Scientist: A glutamate sits on a helix among hydrophobic side chains, at the heart of this site on ribonuclease VapC from unclassified Betaproteobacteria. The target reads: MAFVLDASVAVGWVVSRQATAYSRGIRLRARREPYHAPALWRLEVVNAMRSLERRRAIAADAAEAAVDILDRMQPVFHEDPIPFAELLVLARKFDLSAYDANYLALALELRLPIACDDGPLRSVLSRAGVKLA

Our starting nanobody, numbered sequentially rather than by an antibody scheme, is: QVQLQESGGGLVQAGGSLRLSCAASGSLFSNYVFTWYRQAPGKQREWVATMKNPNLLIYASSVEGRFTLSRDNAKNTVYLQMNSLKPEDTAVYYCNLRQLPQRYWGQGTQVTVSS

Here is the predicted structure of the unmutated complex.
């Protein structure tokens, strides 16, 4: 079985203060199952590391090591083919950021569950007909 | 290989209705995300409506409340019911279905709304 992987879950694999029981469980599953991500995932990973650096929550060498690990991970990446207006309407319907709506759109396209942390995306999955991984 | 056949276009006066059909062959449409687009002369192709799944139908703001998607699983067909038509709805309407990475397009059906 496959799933769509939110970048924040993967950050929990490489930054210990971001790890949760949930992110650890998804890591074990990722050893056995394909996982999918939108292409923007790479930018989100880098942004997460920069955000942690700017807050002094991670040292520069630790951020570089974390990025190296994540760069070697091999999600099946998808370039988002849906129209901007379609994505906007989806985002509006569920009151999501464009980034969260992008993950929701991908899961709907692939008919896959999403691995995501607590937050706005998780809160709408049942209403959208998407399962939590 | 999936093939799509649109039908139901034509000439109608403003305020009228038409129902467009998109019949899929070669695979069951339930495995696909169905989308309607339209293109008026001299304009870019415009997204109209998408069936993400049977219970999640989304529409462009310009058509919401007037257009309705539905499906008939037995006929492997998706419909676009277009009510309260306006001259601005005049376009060639294209059915599209997606099963990543694959996409399939129909040939289009002309809808003309006269004032």
């Amino acid at each position: 079985m496959a799933f769509v992987l939110d970048a924040s879950v993967a950050v929990g694999w490489v930054v210990s203060r971001q790890a949760t029981a949930y992110s650890r469980g998804i890591r074990l599953r990722a050893r056995r199952e394909p996982y999918h991500a939108p292409a923007l995932w790479r930018l989100e990973v880098v942004n997460a590391m920069r955000s942690l650096e700017r807050r002094r929550a991670i040292a520069a060498d630790a951020a570089e090591a974390a990025v190296d690990i994540l760069d070697r991970m091999q999600p099946v990446f998808h370039e988002d083919p849906i129209p901007f207006a379609e994505l906007l309407v989806l985002a509006r319907k569920f009151d999501l950021s464009a980034y969260d709506a992008n993950y929701l759109a991908l899961a709907l396209e692939l008919r896959l569950p999403i691995a995501c942390d607590d937050g706005p995306l998780r809160s709408v999955l049942s209403r959208a007909g998407v399962k939590l991984a | 290989q999936v093939q799509l056949q649109e039908s139901g276009g034509g000439l109608v006066q403003a305020g009228g209705s038409l129902r467009l059909s998109c019949a899929a062959s070669g695979s069951l449409f339930s495995n696909y995300v169905f989308t309607w687009y339209r293109q008026a002369p001299g304009k870019q192709r415009e997204w109209v409506a998408t069936m993400k799944n049977p219970n999640l139908l989304i529409y462009a703001s310009s058509v919401e409340g007037r257009f309705t998607l539905s499906r008939d699983n037995a006929k492997n067909t998706v419909y676009l019911q277009m009510n309260s038509l306006k001259p601005e709805d005049t376009a060639v309407y294209y059915c599209n279905l997606r099963q990543l990475p694959q996409r399939y397009w129909g040939q289009g059906t002309q809808v003309t709304v006269s004032s």

Colleague: That is the target's Glu86, with Glu109 and Arg111 also in the site. Every structure and binding effect here is computed, not observed. Each step is compared with the reference, the best design so far.

Scientist: If you tried p.Tyr32Leu + p.Tyr59Glu + p.Leu100Gly in the binder, what would you anticipate?

Colleague: A predicted decline. Gly100 in CDR3 has no side chain to rest against the target's Glu109, and CDR1 position 32 loses its backbone hydrogen bond to target Arg111. Position 59 remains marginal.

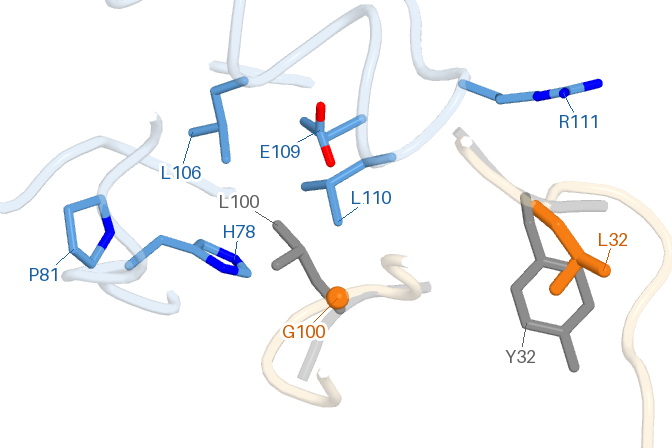
Mutations p.Leu100Gly + p.Tyr32Leu near target Glu109 and Arg111, with old side chains gray, new ones orange and target residues blue. Each close-up shows one of several predicted models, with close polar atoms joined by dashes; the description keeps to bonds found in a majority of the models.

Scientist: Does p.Val33Thr + p.Lys52Tyr + p.Asn53Pro weaken binding?

Colleague: No, it is predicted to strengthen it, and this becomes the reference. In CDR2, Tyr52 gives up lysine's salt bridges to target Glu86 and Glu109, but hydrogen-bonds to Glu86 and lies against Leu90, Ala105, Leu108 and Glu109. A ring with a polar tip plausibly suits that mixed surface. Pro53 trades a hydrogen bond for packing on target Leu108 and Arg111, while Thr33 recedes. The three share the credit.

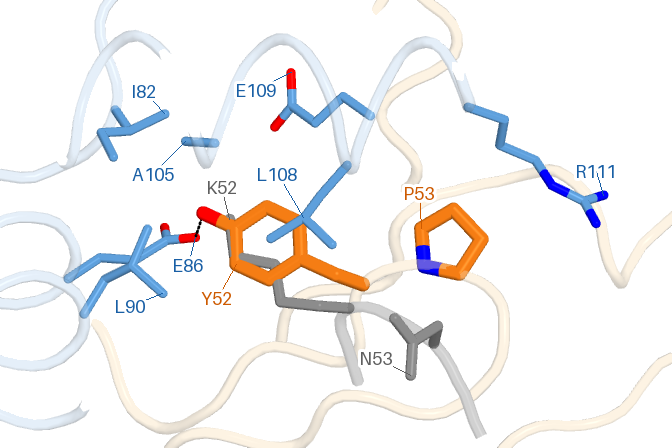
Mutations p.Lys52Tyr + p.Asn53Pro with target Glu86, Leu90, Leu108 and Arg111.

Scientist: Does the p.Asn31Arg + p.Tyr52Asn + p.Pro53Ile variant lose affinity?

Colleague: Yes, a great deal in the prediction. Asn52 hydrogen-bonds to target Glu109 but abandons Glu86, Leu90 and Ala105, probably being too short. Ile53 loses target Leu108, and Arg31 lacks asparagine's hydrogen bond to target Arg111.

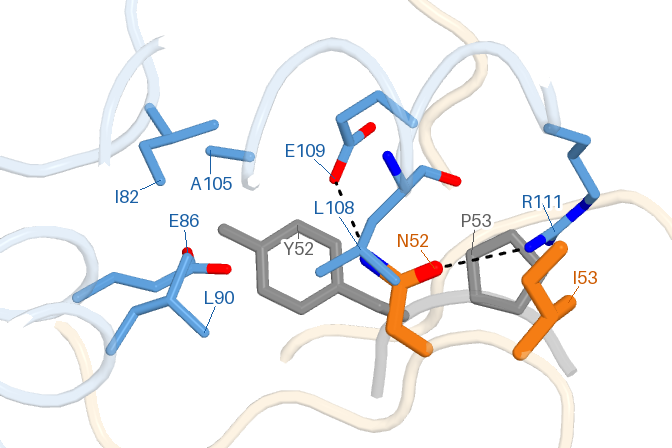
Mutations p.Tyr52Asn + p.Pro53Ile with target Glu86, Leu108 and Glu109.

Scientist: What would you expect from p.Leu56Ile + p.Leu57Thr + p.Tyr59Val?

Colleague: Essentially no predicted change, so the reference stays. Ile56 exchanges target Lys93 and Leu108 for Ala128 but keeps Phe94, so a similar hydrophobe seems acceptable. Binder positions 57 and 59 only graze the target either way.

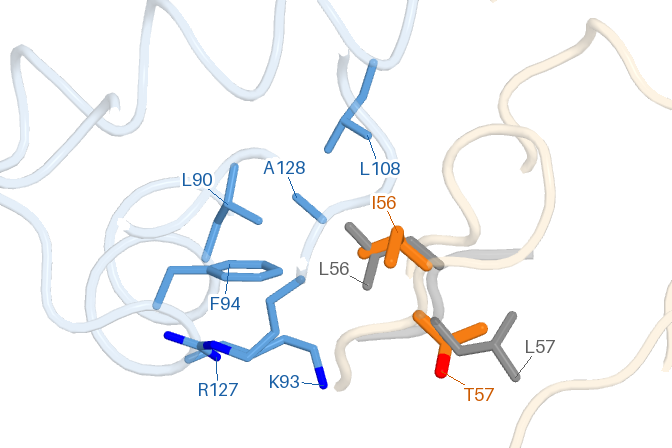
Mutations p.Leu56Ile + p.Leu57Thr beside target Lys93, Phe94 and Ala128.

Scientist: Does p.Leu57Gln + p.Leu100Gln + p.Arg103Gln weaken binding?

Colleague: No, modelled binding looks unaffected, and we keep the reference. Gln103 drops arginine's salt bridge to target Asp80 and hydrogen bond to Pro81, suggesting these are dispensable. Gln100 leaves target Asp80 and Leu110 but stays against Glu109, adding a backbone hydrogen bond that may compensate.

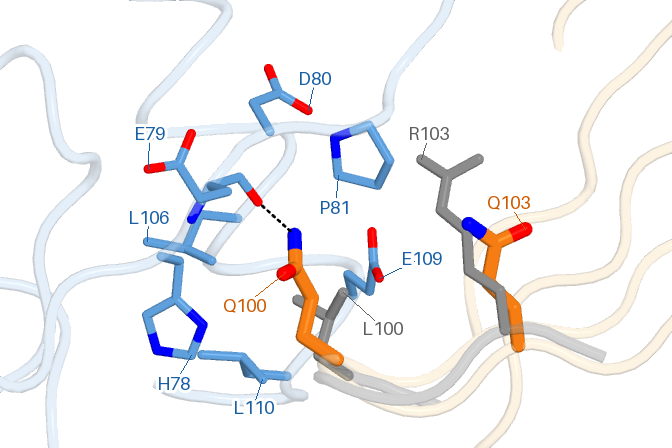
Mutations p.Leu100Gln + p.Arg103Gln near target Asp80, Pro81 and Glu109.

Scientist: Does p.Thr33Leu + p.Leu57Gly + p.Arg98Tyr cost affinity?

Colleague: Yes, the computed loss is large. Arg98 in CDR3 forms salt bridges with target Glu86 and Glu109, whereas tyrosine merely leans on Glu109. Leaving two acids without their positive partner is the likely cost, despite Leu33 also reaching Glu109. Gly57 gives up only a faint contact.

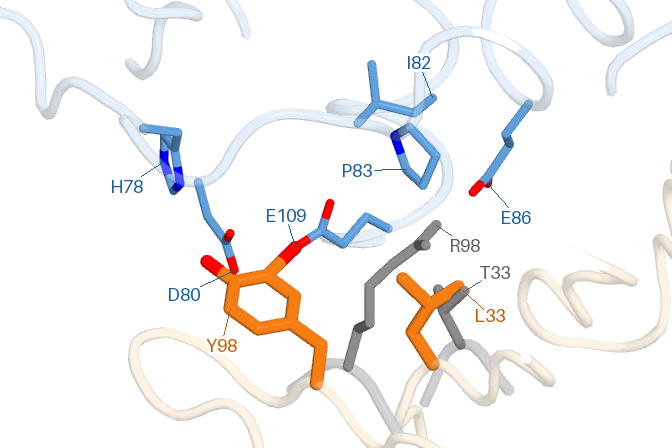
Mutations p.Arg98Tyr + p.Thr33Leu with target Glu86 and Glu109.

Scientist: And if you tried p.Thr50Leu + p.Tyr52Pro + p.Pro53Lys?

Colleague: A steep predicted decline. No reliable binding arrangement emerges, so the new contacts are unknown. Chemically, neither Leu50 nor Pro52 can replace the hydroxyls that the binder offers to target Glu86.

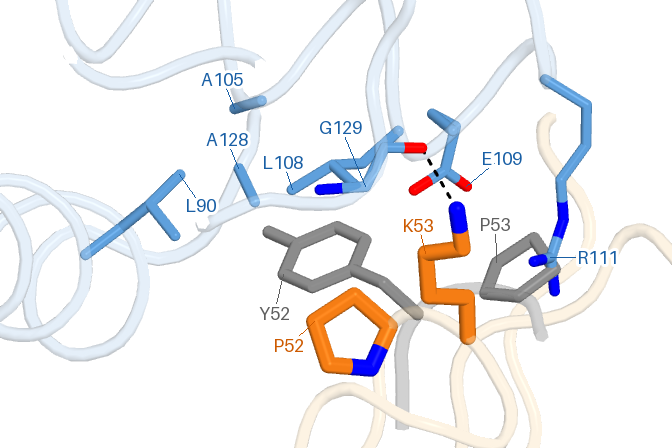
Mutations p.Tyr52Pro + p.Pro53Lys with target Leu108, Glu109 and Arg111.

Scientist: Does p.Thr50Ser + p.Ile58Val + p.Arg98Trp weaken binding?

Colleague: Yes, greatly, by prediction. Ser50 keeps the hydrogen bond to target Glu86 but not the packing, and the shorter Val58 holds target Val89 while losing Leu90. Trp98 contacts target Asp80 and Glu109 but cannot form salt bridges, which again points to charge.

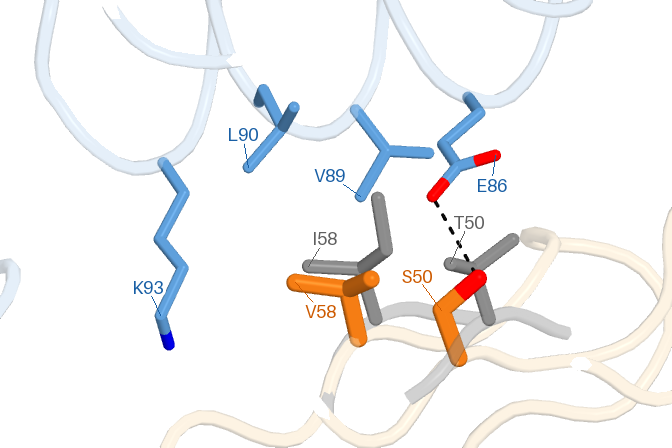
Mutations p.Ile58Val + p.Thr50Ser with target Glu86, Val89 and Leu90.

Scientist: Does the p.Tyr52Phe + p.Pro53Val + p.Arg103Tyr variant lose affinity?

Colleague: Yes, predicted affinity falls. Phe52 stays on target Leu108 and Glu109 but has no hydroxyl for Glu86, and it leaves Leu90 and Ala105. Val53 loses target Leu108, and Tyr103 swaps polar bonds for packing on target Pro81. A ring alone may not suffice at 52, though this step cannot isolate that.

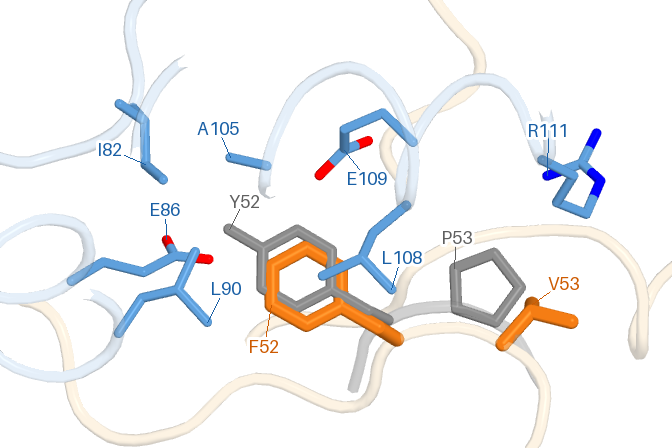
Mutations p.Tyr52Phe + p.Pro53Val with target Glu86, Leu108 and Arg111.

Scientist: What do you anticipate for p.Pro53Phe + p.Leu56Gly + p.Leu100Phe?

Colleague: A large computed decline. Gly56 vacates the patch formed by target Lys93, Phe94 and Leu108, and Phe53 retains only Arg111. Phe100 reaches target His78 and keeps Leu110, but leaves Asp80 and Glu109. The added rings apparently cannot offset the lost packing.

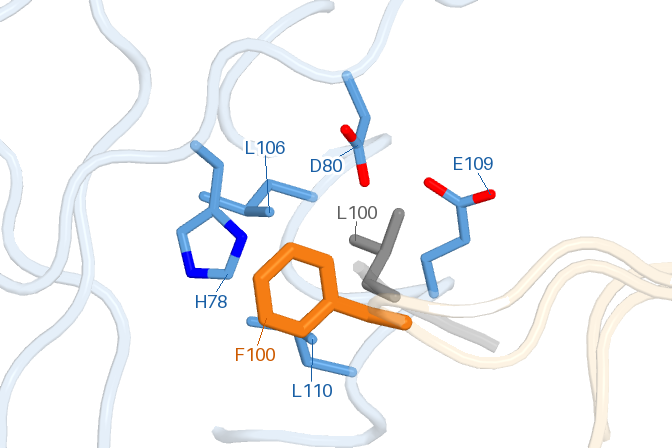
Mutation p.Leu100Phe among target His78, Asp80, Glu109 and Leu110.

Scientist: Does p.Ser30Arg + p.Tyr52Arg + p.Ile58Lys weaken binding?

Colleague: Yes, the prediction is far poorer, and too uncertain in placement to give contacts. The binder's Tyr52 and Ile58 both cover target Leu90, so charges there may be poorly accommodated despite the nearby acids.

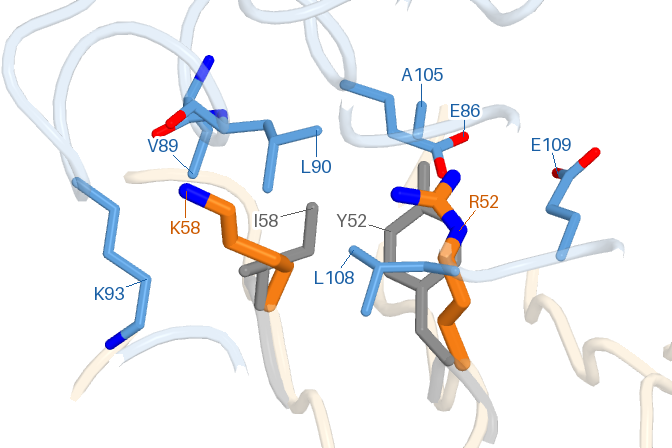
Mutations p.Tyr52Arg + p.Ile58Lys laid onto the reference's pose, near target Glu86, Val89 and Leu90.

Scientist: Is affinity lost with p.Ser30Gln + p.Leu56Tyr + p.Arg98Tyr?

Colleague: Yes, the modelled loss is large. Tyr56 keeps target Lys93 and Phe94 but not Leu108, and Gln30 stays peripheral. Both salt bridges from binder position 98 vanish again, making that the recurring suspect.

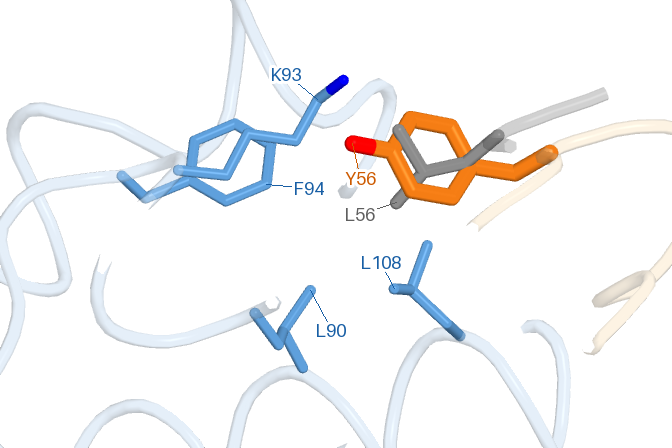
Mutation p.Leu56Tyr beside target Lys93, Phe94 and Leu108.

Scientist: If you tried p.Asn31Asp + p.Thr50Ile + p.Leu100Val, what would follow?

Colleague: A sharp predicted decline, even though Asp31 gains a salt bridge with target Arg111. Ile50 presses on target Glu86 without threonine's hydrogen bond, probably a poor setting for a carboxylate. Val100 keeps target Leu110 but no longer reaches Asp80 or Glu109.

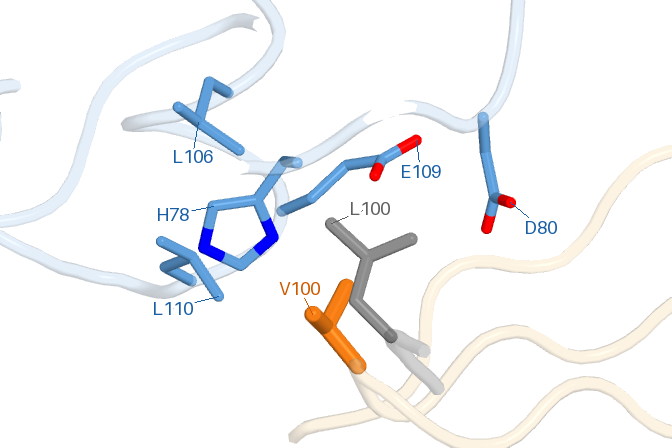
Mutation p.Leu100Val with target Asp80, Glu109 and Leu110.

Scientist: Does p.Tyr32Ile + p.Pro54Gly + p.Arg103Gln weaken binding?

Colleague: No, predicted binding strengthens, making this the new reference. Gln103 rests on target Pro81 in place of arginine's polar bonds. Ile32, like the tyrosine, makes no lasting contact, and Gly54 just brushes target Arg111. Binder Asn31 shifts its hydrogen bond from target Arg111 to the Leu110 backbone. The loops may settle better, but the contacts don't clearly explain the gain.

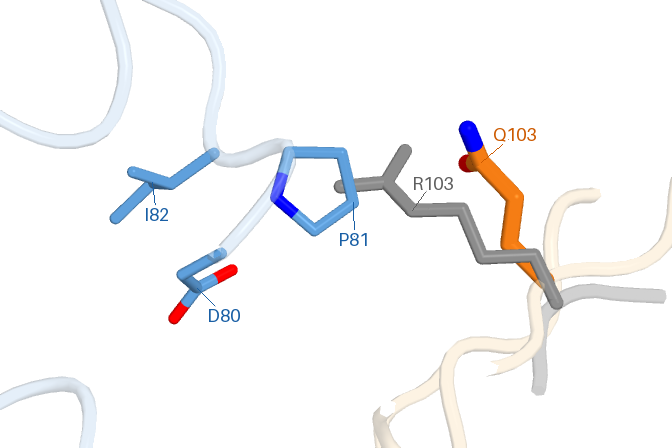
Mutation p.Arg103Gln beside target Asp80, Pro81 and Ile82.

Scientist: Does the p.Thr33Tyr + p.Tyr52Trp + p.Pro53Asn variant lose affinity?

Colleague: Yes, heavily, according to the prediction. Trp52 adds target Ile82 but loses the hydrogen bond to Glu86, and Asn53 lets go of Glu109 and Arg111. Tyr33 picks up target Arg111, evidently without making up the difference.

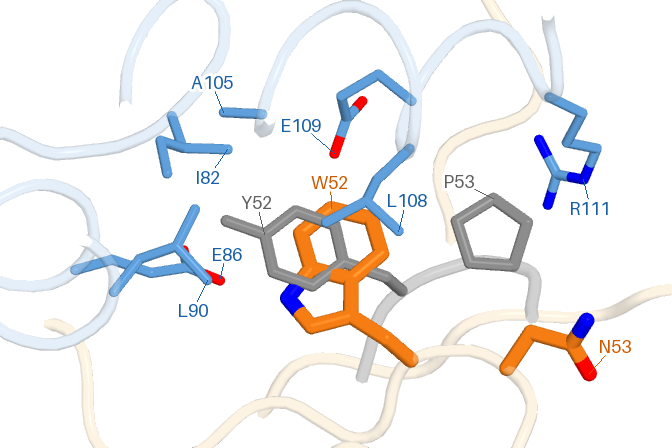
Mutations p.Tyr52Trp + p.Pro53Asn with target Ile82, Glu86 and Arg111.

Scientist: What would you expect of p.Gly54Arg + p.Ile58Phe + p.Tyr59Phe?

Colleague: A large predicted decline. Arg54 hydrogen-bonds to the target's Gly129 backbone but sits close to Arg111, where like charges probably repel. Phe58 trades target Glu86 for Val89 and Phe94, while binder Leu56 loses Phe94, perhaps through crowding. Position 59 stays marginal.

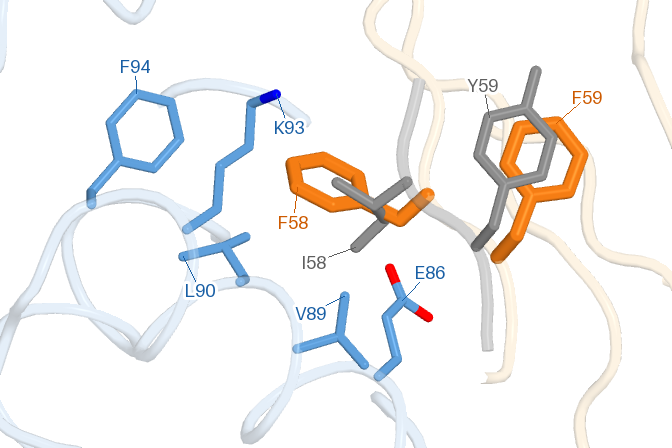
Mutations p.Ile58Phe + p.Tyr59Phe near target Val89, Leu90 and Phe94.

Scientist: Does p.Thr33Ile + p.Pro53Thr + p.Leu57Ile weaken binding?

Colleague: Yes, computed binding is weaker. Ile33 gains target Glu109, but Thr53 and the binder's Tyr52 both lose it, and Ile57 makes no lasting contact. Proline's rigidity may help hold CDR2 in position.

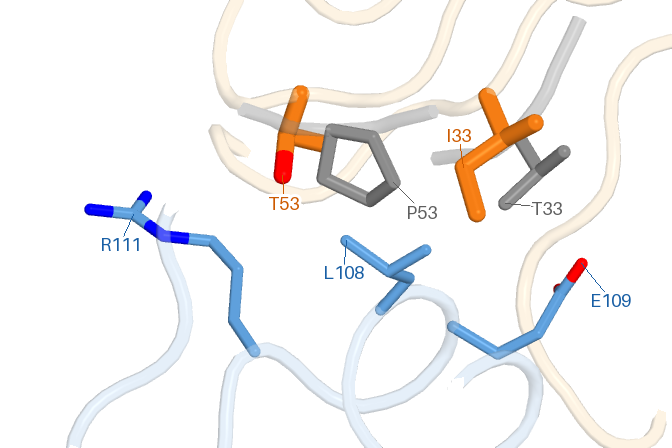
Mutations p.Pro53Thr + p.Thr33Ile with target Leu108, Glu109 and Arg111.

Scientist: Which design comes out best overall?

Colleague: The one carrying p.Val33Thr + p.Lys52Tyr + p.Asn53Pro and then p.Tyr32Ile + p.Pro54Gly + p.Arg103Gln. It is predicted to bind better than the start, with a confidently modelled interface: QVQLQESGGGLVQAGGSLRLSCAASGSLFSNITFTWYRQAPGKQREWVATMYPGNLLIYASSVEGRFTLSRDNAKNTVYLQMNSLKPEDTAVYYCNLRQLPQQYWGQGTQVTVSS

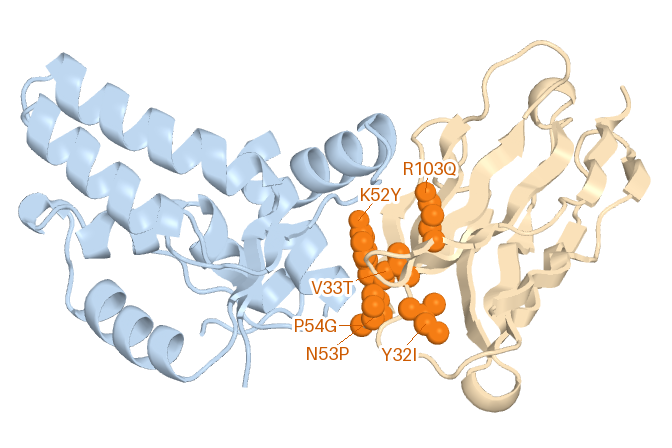
The final complex, with the target pale blue, the binder pale orange and side chains that differ from the start as orange spheres.

Scientist: So what does this target want from a binder?

Colleague: The predictions favor satisfying its acids while covering the hydrophobic surface around them, though mutations come in groups, so single roles are inferred. Binder Thr50 and Tyr52 give target Glu86 two hydroxyls, and Arg98 pairs with Asp80, Glu86 and Glu109. Compact Pro53 fits against target Glu109 and Arg111, and Asn31 bonds to the Leu110 backbone.

Medium aliphatic side chains suit binder positions 56 and 58, over target Leu90, Phe94 and Leu108. Position 100 favors leucine, or glutamine, reaching target Glu109. The framework's Tyr37 and Trp47 cover target Pro83, with Trp47 extending along the Glu86 helix, though neither is varied. Binder positions 57 and 59 look tolerant, and 103 needs no charge.

The predictions argue against aromatics at binder position 98, losing the hydroxyls at 50 or 52, replacing Pro53, glycine at 56 or 100, and placing positive charge beside target Arg111.